Engineering an antibody Fv against a Gordonia antibiotic biosynthesis monooxygenase

The surface this antibody covers on the antibiotic biosynthesis monooxygenase from Gordonia consists of short helical segments and the strands beside them. It mixes aromatic rings, small alanines and polar glutamines. Every structure and binding outcome below comes from computation, not experiment.

Target: MDPAGAAGGGGVWHLCRRARRIAGSVAAMQIVNLRFYVKPELADEFPAAIADLVQATRAEPGNLWYLWSRSIDDPNEFIVVEGYTDEGFAAHAQSAHFQAGGATIAPFLAKTPDIIVRQVEGDGWEPLSVLAVD

Starting Fv: VH: DVKLQESGGGSVKLGGSLKLSCVVSGFSVSDYDLSWVRQTPEKRLELVAVIFTEGNIIYYPDNVKGRFTISRDNAENTLYLQMSSLKSEDTALYYCARNGEGSTGMEYWGQGTSVTVSS VL: DIQLTQSPASLAVSLGQRATISCRASQSVTYGEVTLLHWYQHKPGQPPKLLIKYASELQSGVPARFSGSGSGTDFTLNIHPVEEEDTATYYCQHSFFLPSTFGGGTKLEIK

Co-folded model of the target and the binder:
Amino acid sequence: MDPAGAAGGGGVWHLCRRARRIAGSVAAMQIVNLRFYVKPELADEFPAAIADLVQATRAEPGNLWYLWSRSIDDPNEFIVVEGYTDEGFAAHAQSAHFQAGGATIAPFLAKTPDIIVRQVEGDGWEPLSVLAVD
Amino acid sequence: DVKLQESGGGSVKLGGSLKLSCVVSGFSVSDYDLSWVRQTPEKRLELVAVIFTEGNIIYYPDNVKGRFTISRDNAENTLYLQMSSLKSEDTALYYCARNGEGSTGMEYWGQGTSVTVSS
Amino acid sequence: DIQLTQSPASLAVSLGQRATISCRASQSVTYGEVTLLHWYQHKPGQPPKLLIKYASELQSGVPARFSGSGSGTDFTLNIHPVEEEDTATYYCQHSFFLPSTFGGGTKLEIK
Repeated sequence: MDPAGAAGGGGVWHLCRRARRIAGSVAAMQIVNLRFYVKPELADEFPAAIADLVQATRAEPGNLWYLWSRSIDDPNEFIVVEGYTDEGFAAHAQSAHFQAGGATIAPFLAKTPDIIVRQVEGDGWEPLSVLAVD
Repeated sequence: DVKLQESGGGSVKLGGSLKLSCVVSGFSVSDYDLSWVRQTPEKRLELVAVIFTEGNIIYYPDNVKGRFTISRDNAENTLYLQMSSLKSEDTALYYCARNGEGSTGMEYWGQGTSVTVSS
Repeated sequence: DIQLTQSPASLAVSLGQRATISCRASQSVTYGEVTLLHWYQHKPGQPPKLLIKYASELQSGVPARFSGSGSGTDFTLNIHPVEEEDTATYYCQHSFFLPSTFGGGTKLEIK
């Protein structure tokens, strides 16, 4: 599977040798949930340290959302929820900021992060109508 | 007709400096991620520096960080590696290489320029 | 750093037979469905040549007798049928997290 796109160092794409057009295809996306466990003495510095990674990831054409939060249950735990098109996920995994991100984040970690990656049908977030706000 | 041509290698004493050049043709030095990779006398291949088009992000492995500087000159279409505080373990054949899109495999390599560090 | 261990260090294969080269990573180099492992051929007197990217995708201009497989931590390069011009050292390389690293190499000889 070849990523599509032309963002500079942000992605690599390849076209498959032969692609057939599939009418009626359901939209698909890659969803990533990551939990980072940061050393207590470094937790307050962590948001500033990753600011460039966050900005670069959000600038990717195939990034659908990239939302970082600090856990209310554990102030040393940071959670990111991410969404990508299929091509965008391939481009993200090959980007300079992703490759460098490990070195940026690793010194902060108290233990190995946890991750869920799933390809799902759908095209993004929807309003929760029972809690609608005007 | 993508081509990369290294130069600037030679013999240098411990603690010395050298500046390697890689003149490229067939593409602009600003359009692709570019790397310096060295082959040691033991035939190991090691990344020594990479410069990404994305935000001019630069990376150095720990064993050269602070001693080597990668840079590029768009007007001369040339990639550089400034080496200082050279050590015997820096003796190697130095290649410049052009990464594929997204900084994946190194699709094109130069012929290499030899660096020998002697006491 | 992610270490790549290649085996065997060298092998001799008869013309027309199959050469199988293994690469094992100390940590997974597969992220979701994307595998960031690549293979190079290094012939004496020439620069390295990219053969396979993303574990299994042949680089343009590389003969179909080269193939790659694997995911996660275990990878294989196959050459079948082996031809005389395949005498070279073969390296795997990952481009997952920096620094990218190379395997120690596997020297292939045609006997």

Numbering runs sequentially along each chain rather than following an antibody convention. At the outset, CDR-L1 lies against target F89, A93 and F98, CDR-L2 meets target Q94, CDR-L3 follows target F98 to G102, and CDR-H2 touches target A96 and H97. Each variant is made from, and compared with, the best design so far, called the template.

1. For light F96L, the computed result is tighter binding. Both the old ring and the new leucine pack against target F98 from CDR-L3, so the contacts do not explain the gain. The smaller side chain may simply fit better beside that ring. The replacement enters the template.

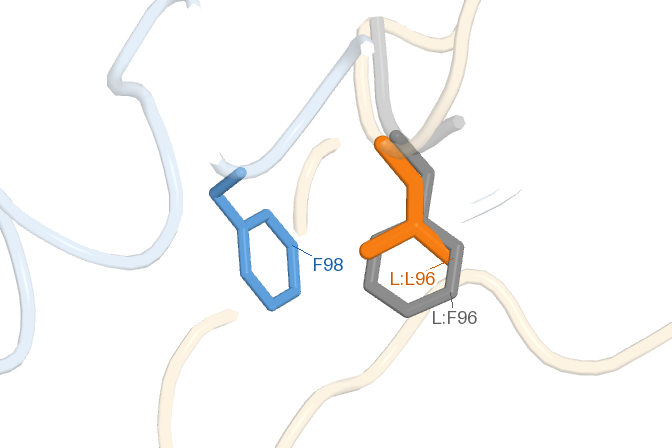
Light F96L beside target F98, with the old side chain gray, the new one orange and the target blue. Here and below, any dashes link polar atoms that lie close in one sampled model; only those that persist from model to model count as bonds in the text.

2. Light Y31P is a probable severe impairment. The CDR-L1 tyrosine rests against target F89, F98 and I115, whereas the proline variant cannot be placed on the target with confidence. Proline plausibly lacks the reach to cover this hydrophobic cluster, and it also constrains the backbone. The tyrosine stays.

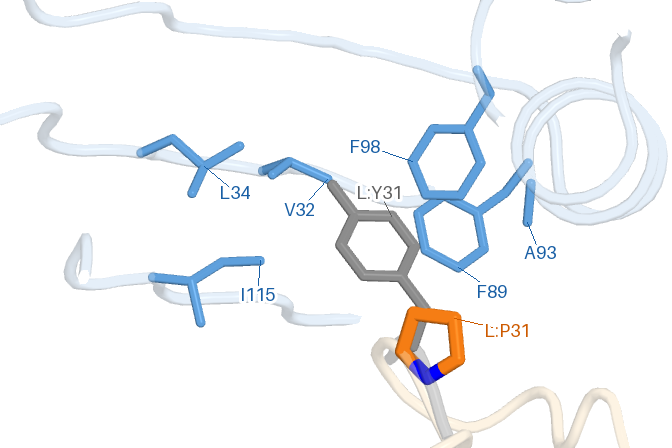
Light Y31P, laid onto the earlier design's pose, with target F89, F98 and I115.

3. According to the structural model, heavy F52T with light E33Q greatly decreases binding. In CDR-H2, phenylalanine touches target A96 and Q99, but threonine keeps only A96, and heavy E54 stops packing against target A96 and H97. In CDR-L1, the glutamine gains a hydrogen bond to target Q30, which the glutamate only grazed. The losses suggest trouble in CDR-H2, although the pair cannot be separated. Neither is kept.

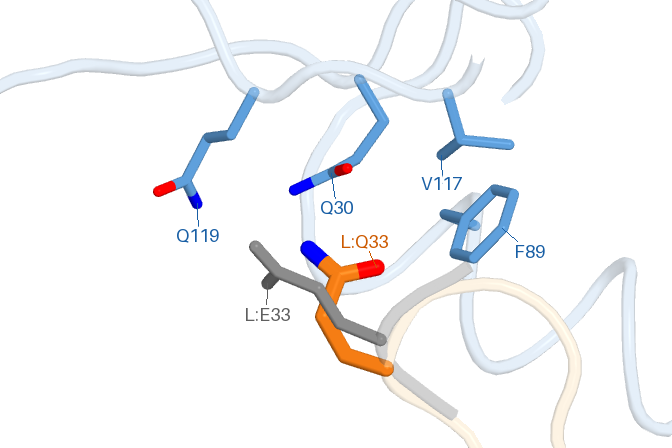
Light E33Q with target Q30, F89, V117 and Q119.

4. Tighter binding is computed for light E33P. The glutamate only brushes target Q30, F89 and Q119, while proline settles against F89. Heavy T104, in CDR-H3, also gains hydrogen bonds to target Q94, including through its backbone. A compact, nonpolar ring suits an aromatic neighbor and may steady the loop. The proline joins the template.

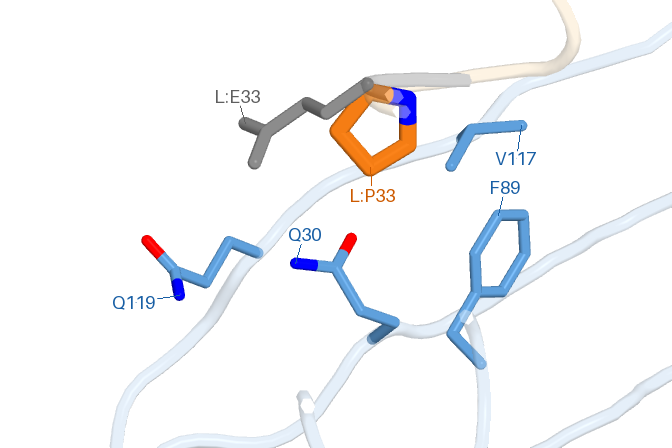
Light E33P with target Q30, F89, V117 and Q119.

5. Heavy F52V with light Y31R probably impairs binding severely. The template's rings meet target A96 and Q99 on the heavy side and target F89, F98 and I115 on the light side, but the variant has no reliable placement. Valine is short, and arginine brings charge to a hydrophobic cluster, so either could be responsible. Both are discarded.

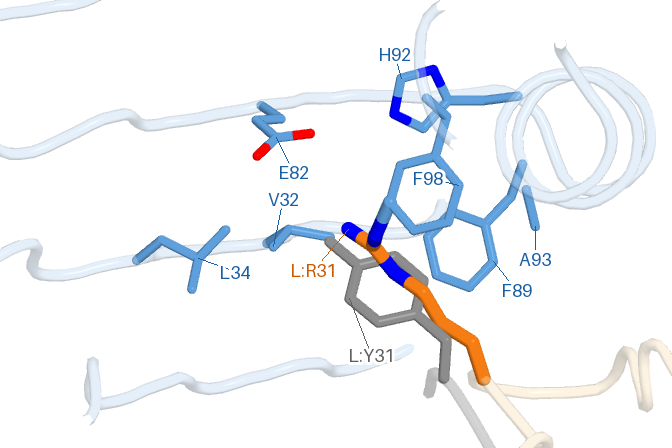
Light Y31R among target residues including F89, A93 and F98.

6. In the structural model, light S100P leaves binding essentially unaffected. Neither serine nor proline makes lasting contact with the target from this CDR-L3 position, and the loop appears to tolerate the constraint. The template keeps serine.

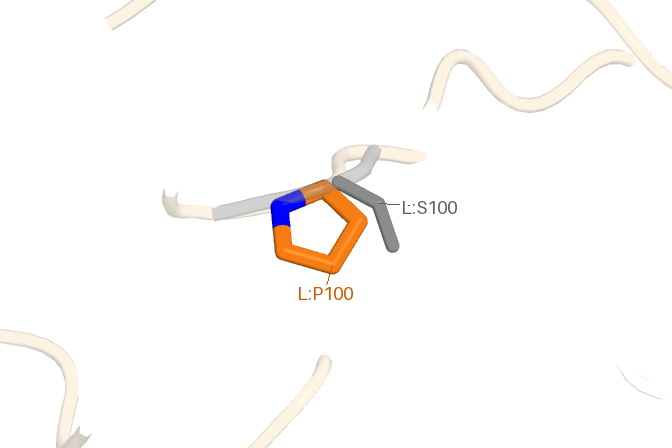
Light S100P, with no target residue close enough to draw.

7. Heavy I57Y with light L98N gives much weaker computed binding. The CDR-H2 isoleucine only skims target A96, whereas the CDR-L3 leucine packs against target Q99 and A100 and forms a backbone-to-backbone hydrogen bond with Q99. No dependable pose emerges for the variant. Polar asparagine may lose that packing, or tyrosine may crowd its surroundings. Neither is carried forward.

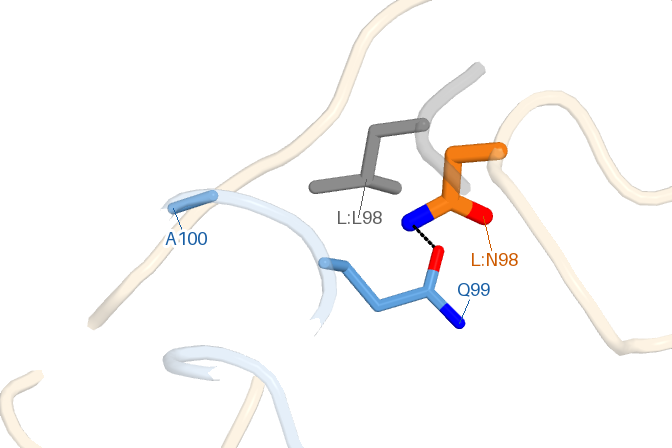
Light L98N with target Q99 and A100.

8. Light F97L is probably a major impairment. The phenylalanine spans target F98, Q99 and G102, but leucine holds no consistent contact. Light L96 also leaves target F98, heavy F52 leaves target Q99, and heavy T104 loses its backbone bond to target Q94, while light P33 picks up target Q30. The broad ring seems to seat the whole Fv, and it stays.

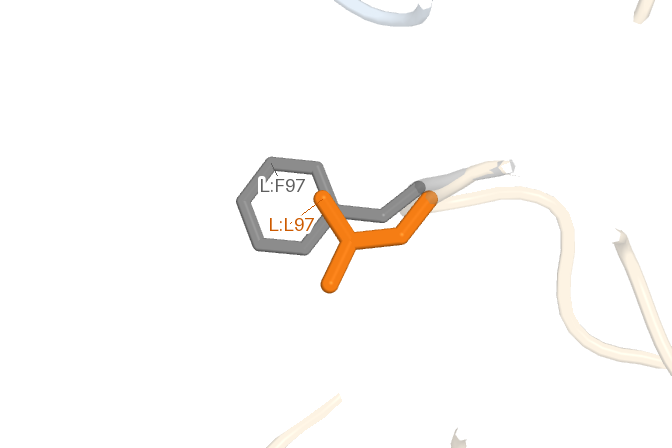
Light F97L, with the old binder laid onto the new pose and no target residue close enough to draw.

9. According to the model, heavy G55N makes little difference to binding. This CDR-H2 position has no persistent target contact as either glycine or asparagine, so the added amide apparently finds no partner there. The template is unchanged.

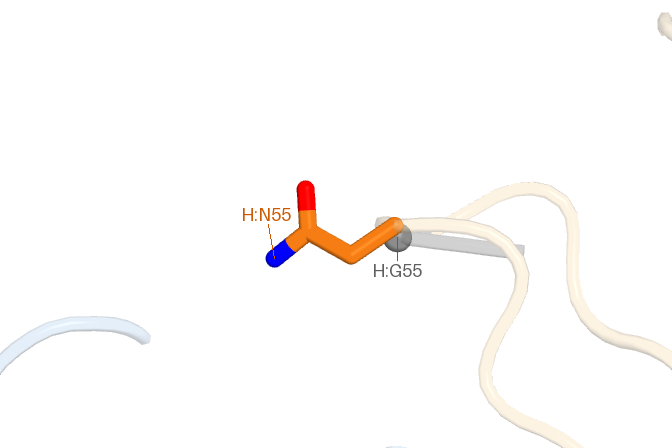
Heavy G55N, with no target residue close enough to draw.

10. Weaker binding is computed for light P33E with light V34A. The restored glutamate gives up proline's contact with target F89. Valine packs against target F89, A90 and A93, whereas alanine only grazes A93. Heavy T104 loses its hydrogen bonds to target Q94, and light F97 loses target Q99. The result agrees with variant 4, but the alanine's own share is unknown. The template retains proline and valine.

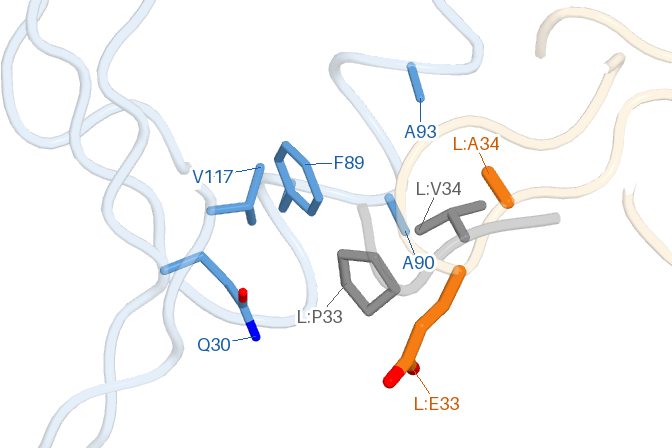
Light V34A and P33E with target residues including F89, A90 and A93.

11. Heavy F52M is a probable large setback. Like threonine in variant 3, methionine keeps target A96 but loses target Q99, and here the hydrogen bonds from heavy T104 to target Q94 also disappear. Hydrophobicity alone seems insufficient, and a flat, rigid ring may be needed to bridge A96 and Q99. Phenylalanine remains.

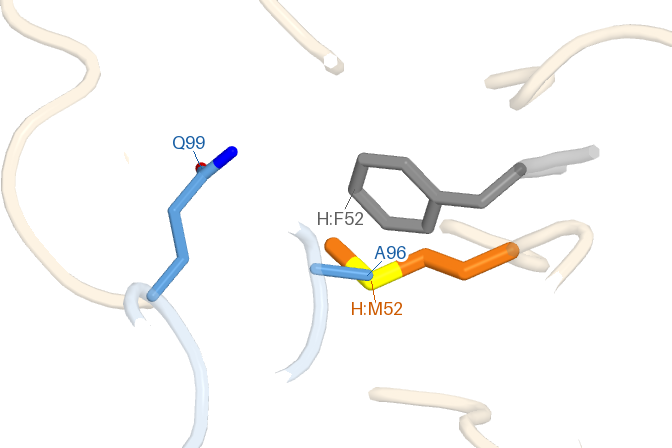
Heavy F52M with target A96 and Q99.

12. The model predicts that light G32T sharply decreases binding. Both glycine and threonine only brush target F89 and V117, yet light V34 comes off F89 and heavy T104 loses its hydrogen bonds to target Q94. A branched side chain may disturb a CDR-L1 shape that glycine permits. The replacement is dropped.

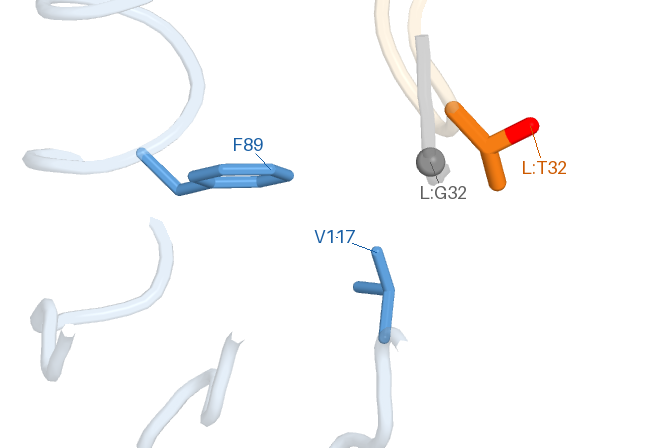
Light G32T with target F89 and V117.

13. For heavy G105A with light A55G, the calculation gives tighter binding. These positions, in CDR-H3 and CDR-L2, make no sustained target contact before or after, so contacts offer no explanation. They adjoin heavy T104 and light Y54, which address target Q94, and could act through loop shape. Neither can be credited alone, and both enter the template.

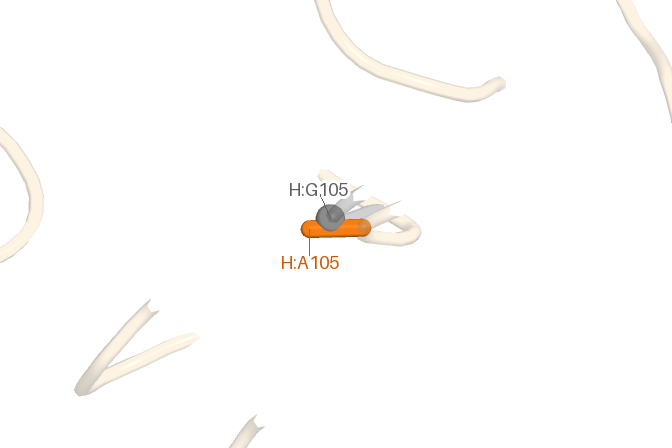
Heavy G105A, with no target residue close enough to draw.

14. Light Y31V probably impairs binding. Valine keeps target F89 but gives up the tyrosine's contacts with target F98 and I115, and light V34 slips off target A93. Together with the proline variant, this suggests that a small nonpolar residue cannot span the cluster. Tyrosine is retained.

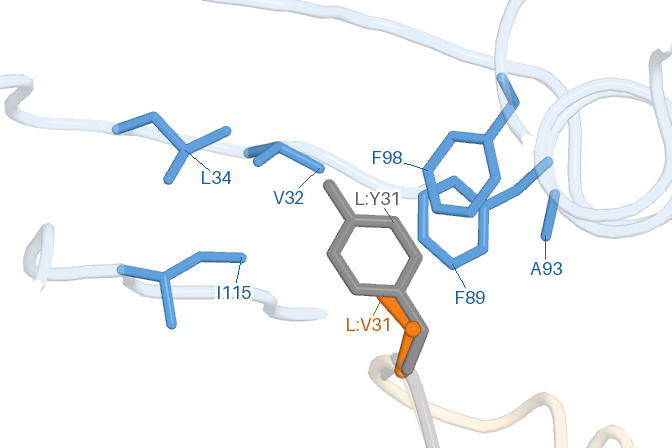
Light Y31V with target residues including F89, F98 and I115.

15. According to the model, light L96F decreases binding. Either residue packs against target F98, although the contact with target A93 passes from light V34 to light L36. The larger ring may shift the neighboring CDR-L1 slightly. This reversal of variant 1 supports the same preference in a later template, so leucine stays.

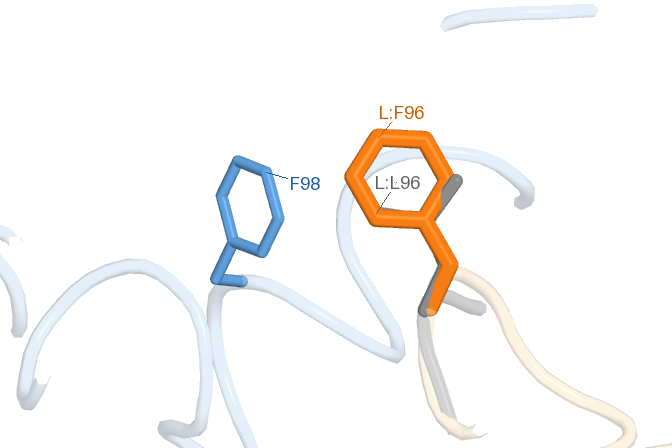
Light L96F with target F98.

16. Computed binding is about the same for heavy G102L with light S95R. The CDR-H3 position only skims target Q94, and the CDR-L3 position only skims target Q99, both before and after. The longer side chains apparently add no useful packing, and neither is adopted.

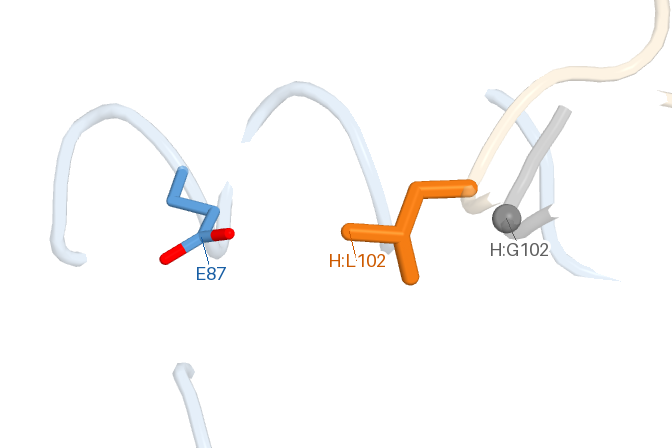
Heavy G102L with target E87.

17. Light G32I is a probable severe impairment. Isoleucine, like glycine, makes only glancing contact with target F89 and V117. Meanwhile light V34 loses F89, light L36 loses target Q94, and heavy T104 loses a hydrogen bond to Q94. Polar threonine and nonpolar isoleucine both fare badly, which points to bulk or backbone restriction rather than polarity. Glycine stays.

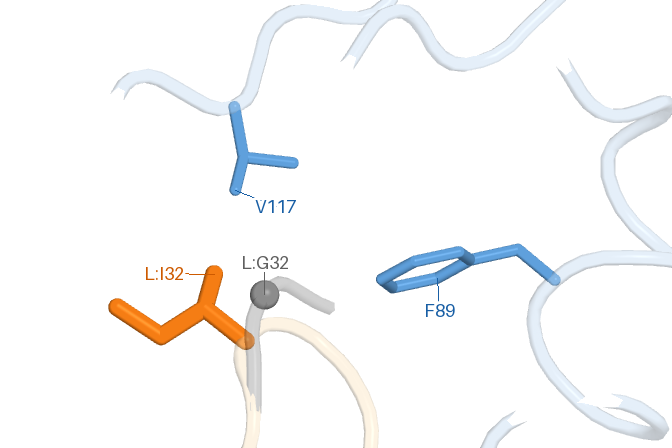
Light G32I with target F89 and V117.

The best design is variant 13, carrying light E33P, A55G and F96L and heavy G105A. It is predicted to bind far better than the starting Fv, with a confidently modelled interface.

Final Fv: VH: DVKLQESGGGSVKLGGSLKLSCVVSGFSVSDYDLSWVRQTPEKRLELVAVIFTEGNIIYYPDNVKGRFTISRDNAENTLYLQMSSLKSEDTALYYCARNGEGSTAMEYWGQGTSVTVSS VL: DIQLTQSPASLAVSLGQRATISCRASQSVTYGPVTLLHWYQHKPGQPPKLLIKYGSELQSGVPARFSGSGSGTDFTLNIHPVEEEDTATYYCQHSLFLPSTFGGGTKLEIK

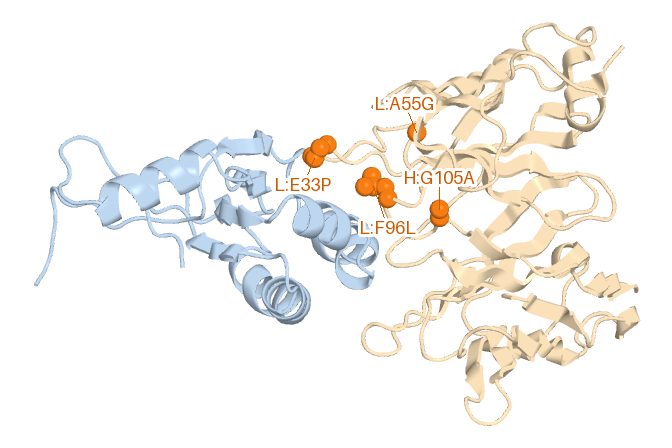
The final complex, with the target pale blue, the binder pale orange and side chains that differ from the start as orange spheres.

Against this target, the predictions favor aromatic rings at light Y31, across target F89, F98 and I115, at light F97, along target F98 to G102, and at heavy F52, between target A96 and Q99. Smaller nonpolar residues suit the adjacent positions: light P33 against target F89, and light L96, in preference to phenylalanine, against target F98. Light V34 and L98 add packing, although neither is tested alone.

The favored design also supplies hydrogen bonds, from heavy T104 and light Y54 to target Q94, from heavy E54 to target A96 and H97, and from the light L98 backbone to target Q99. Heavy A105 and light G55 are supported only as a pair. The predictions argue against giving up the rings at light 31, light 97 or heavy 52, restoring glutamate at light 33, or putting a branched side chain in place of light G32.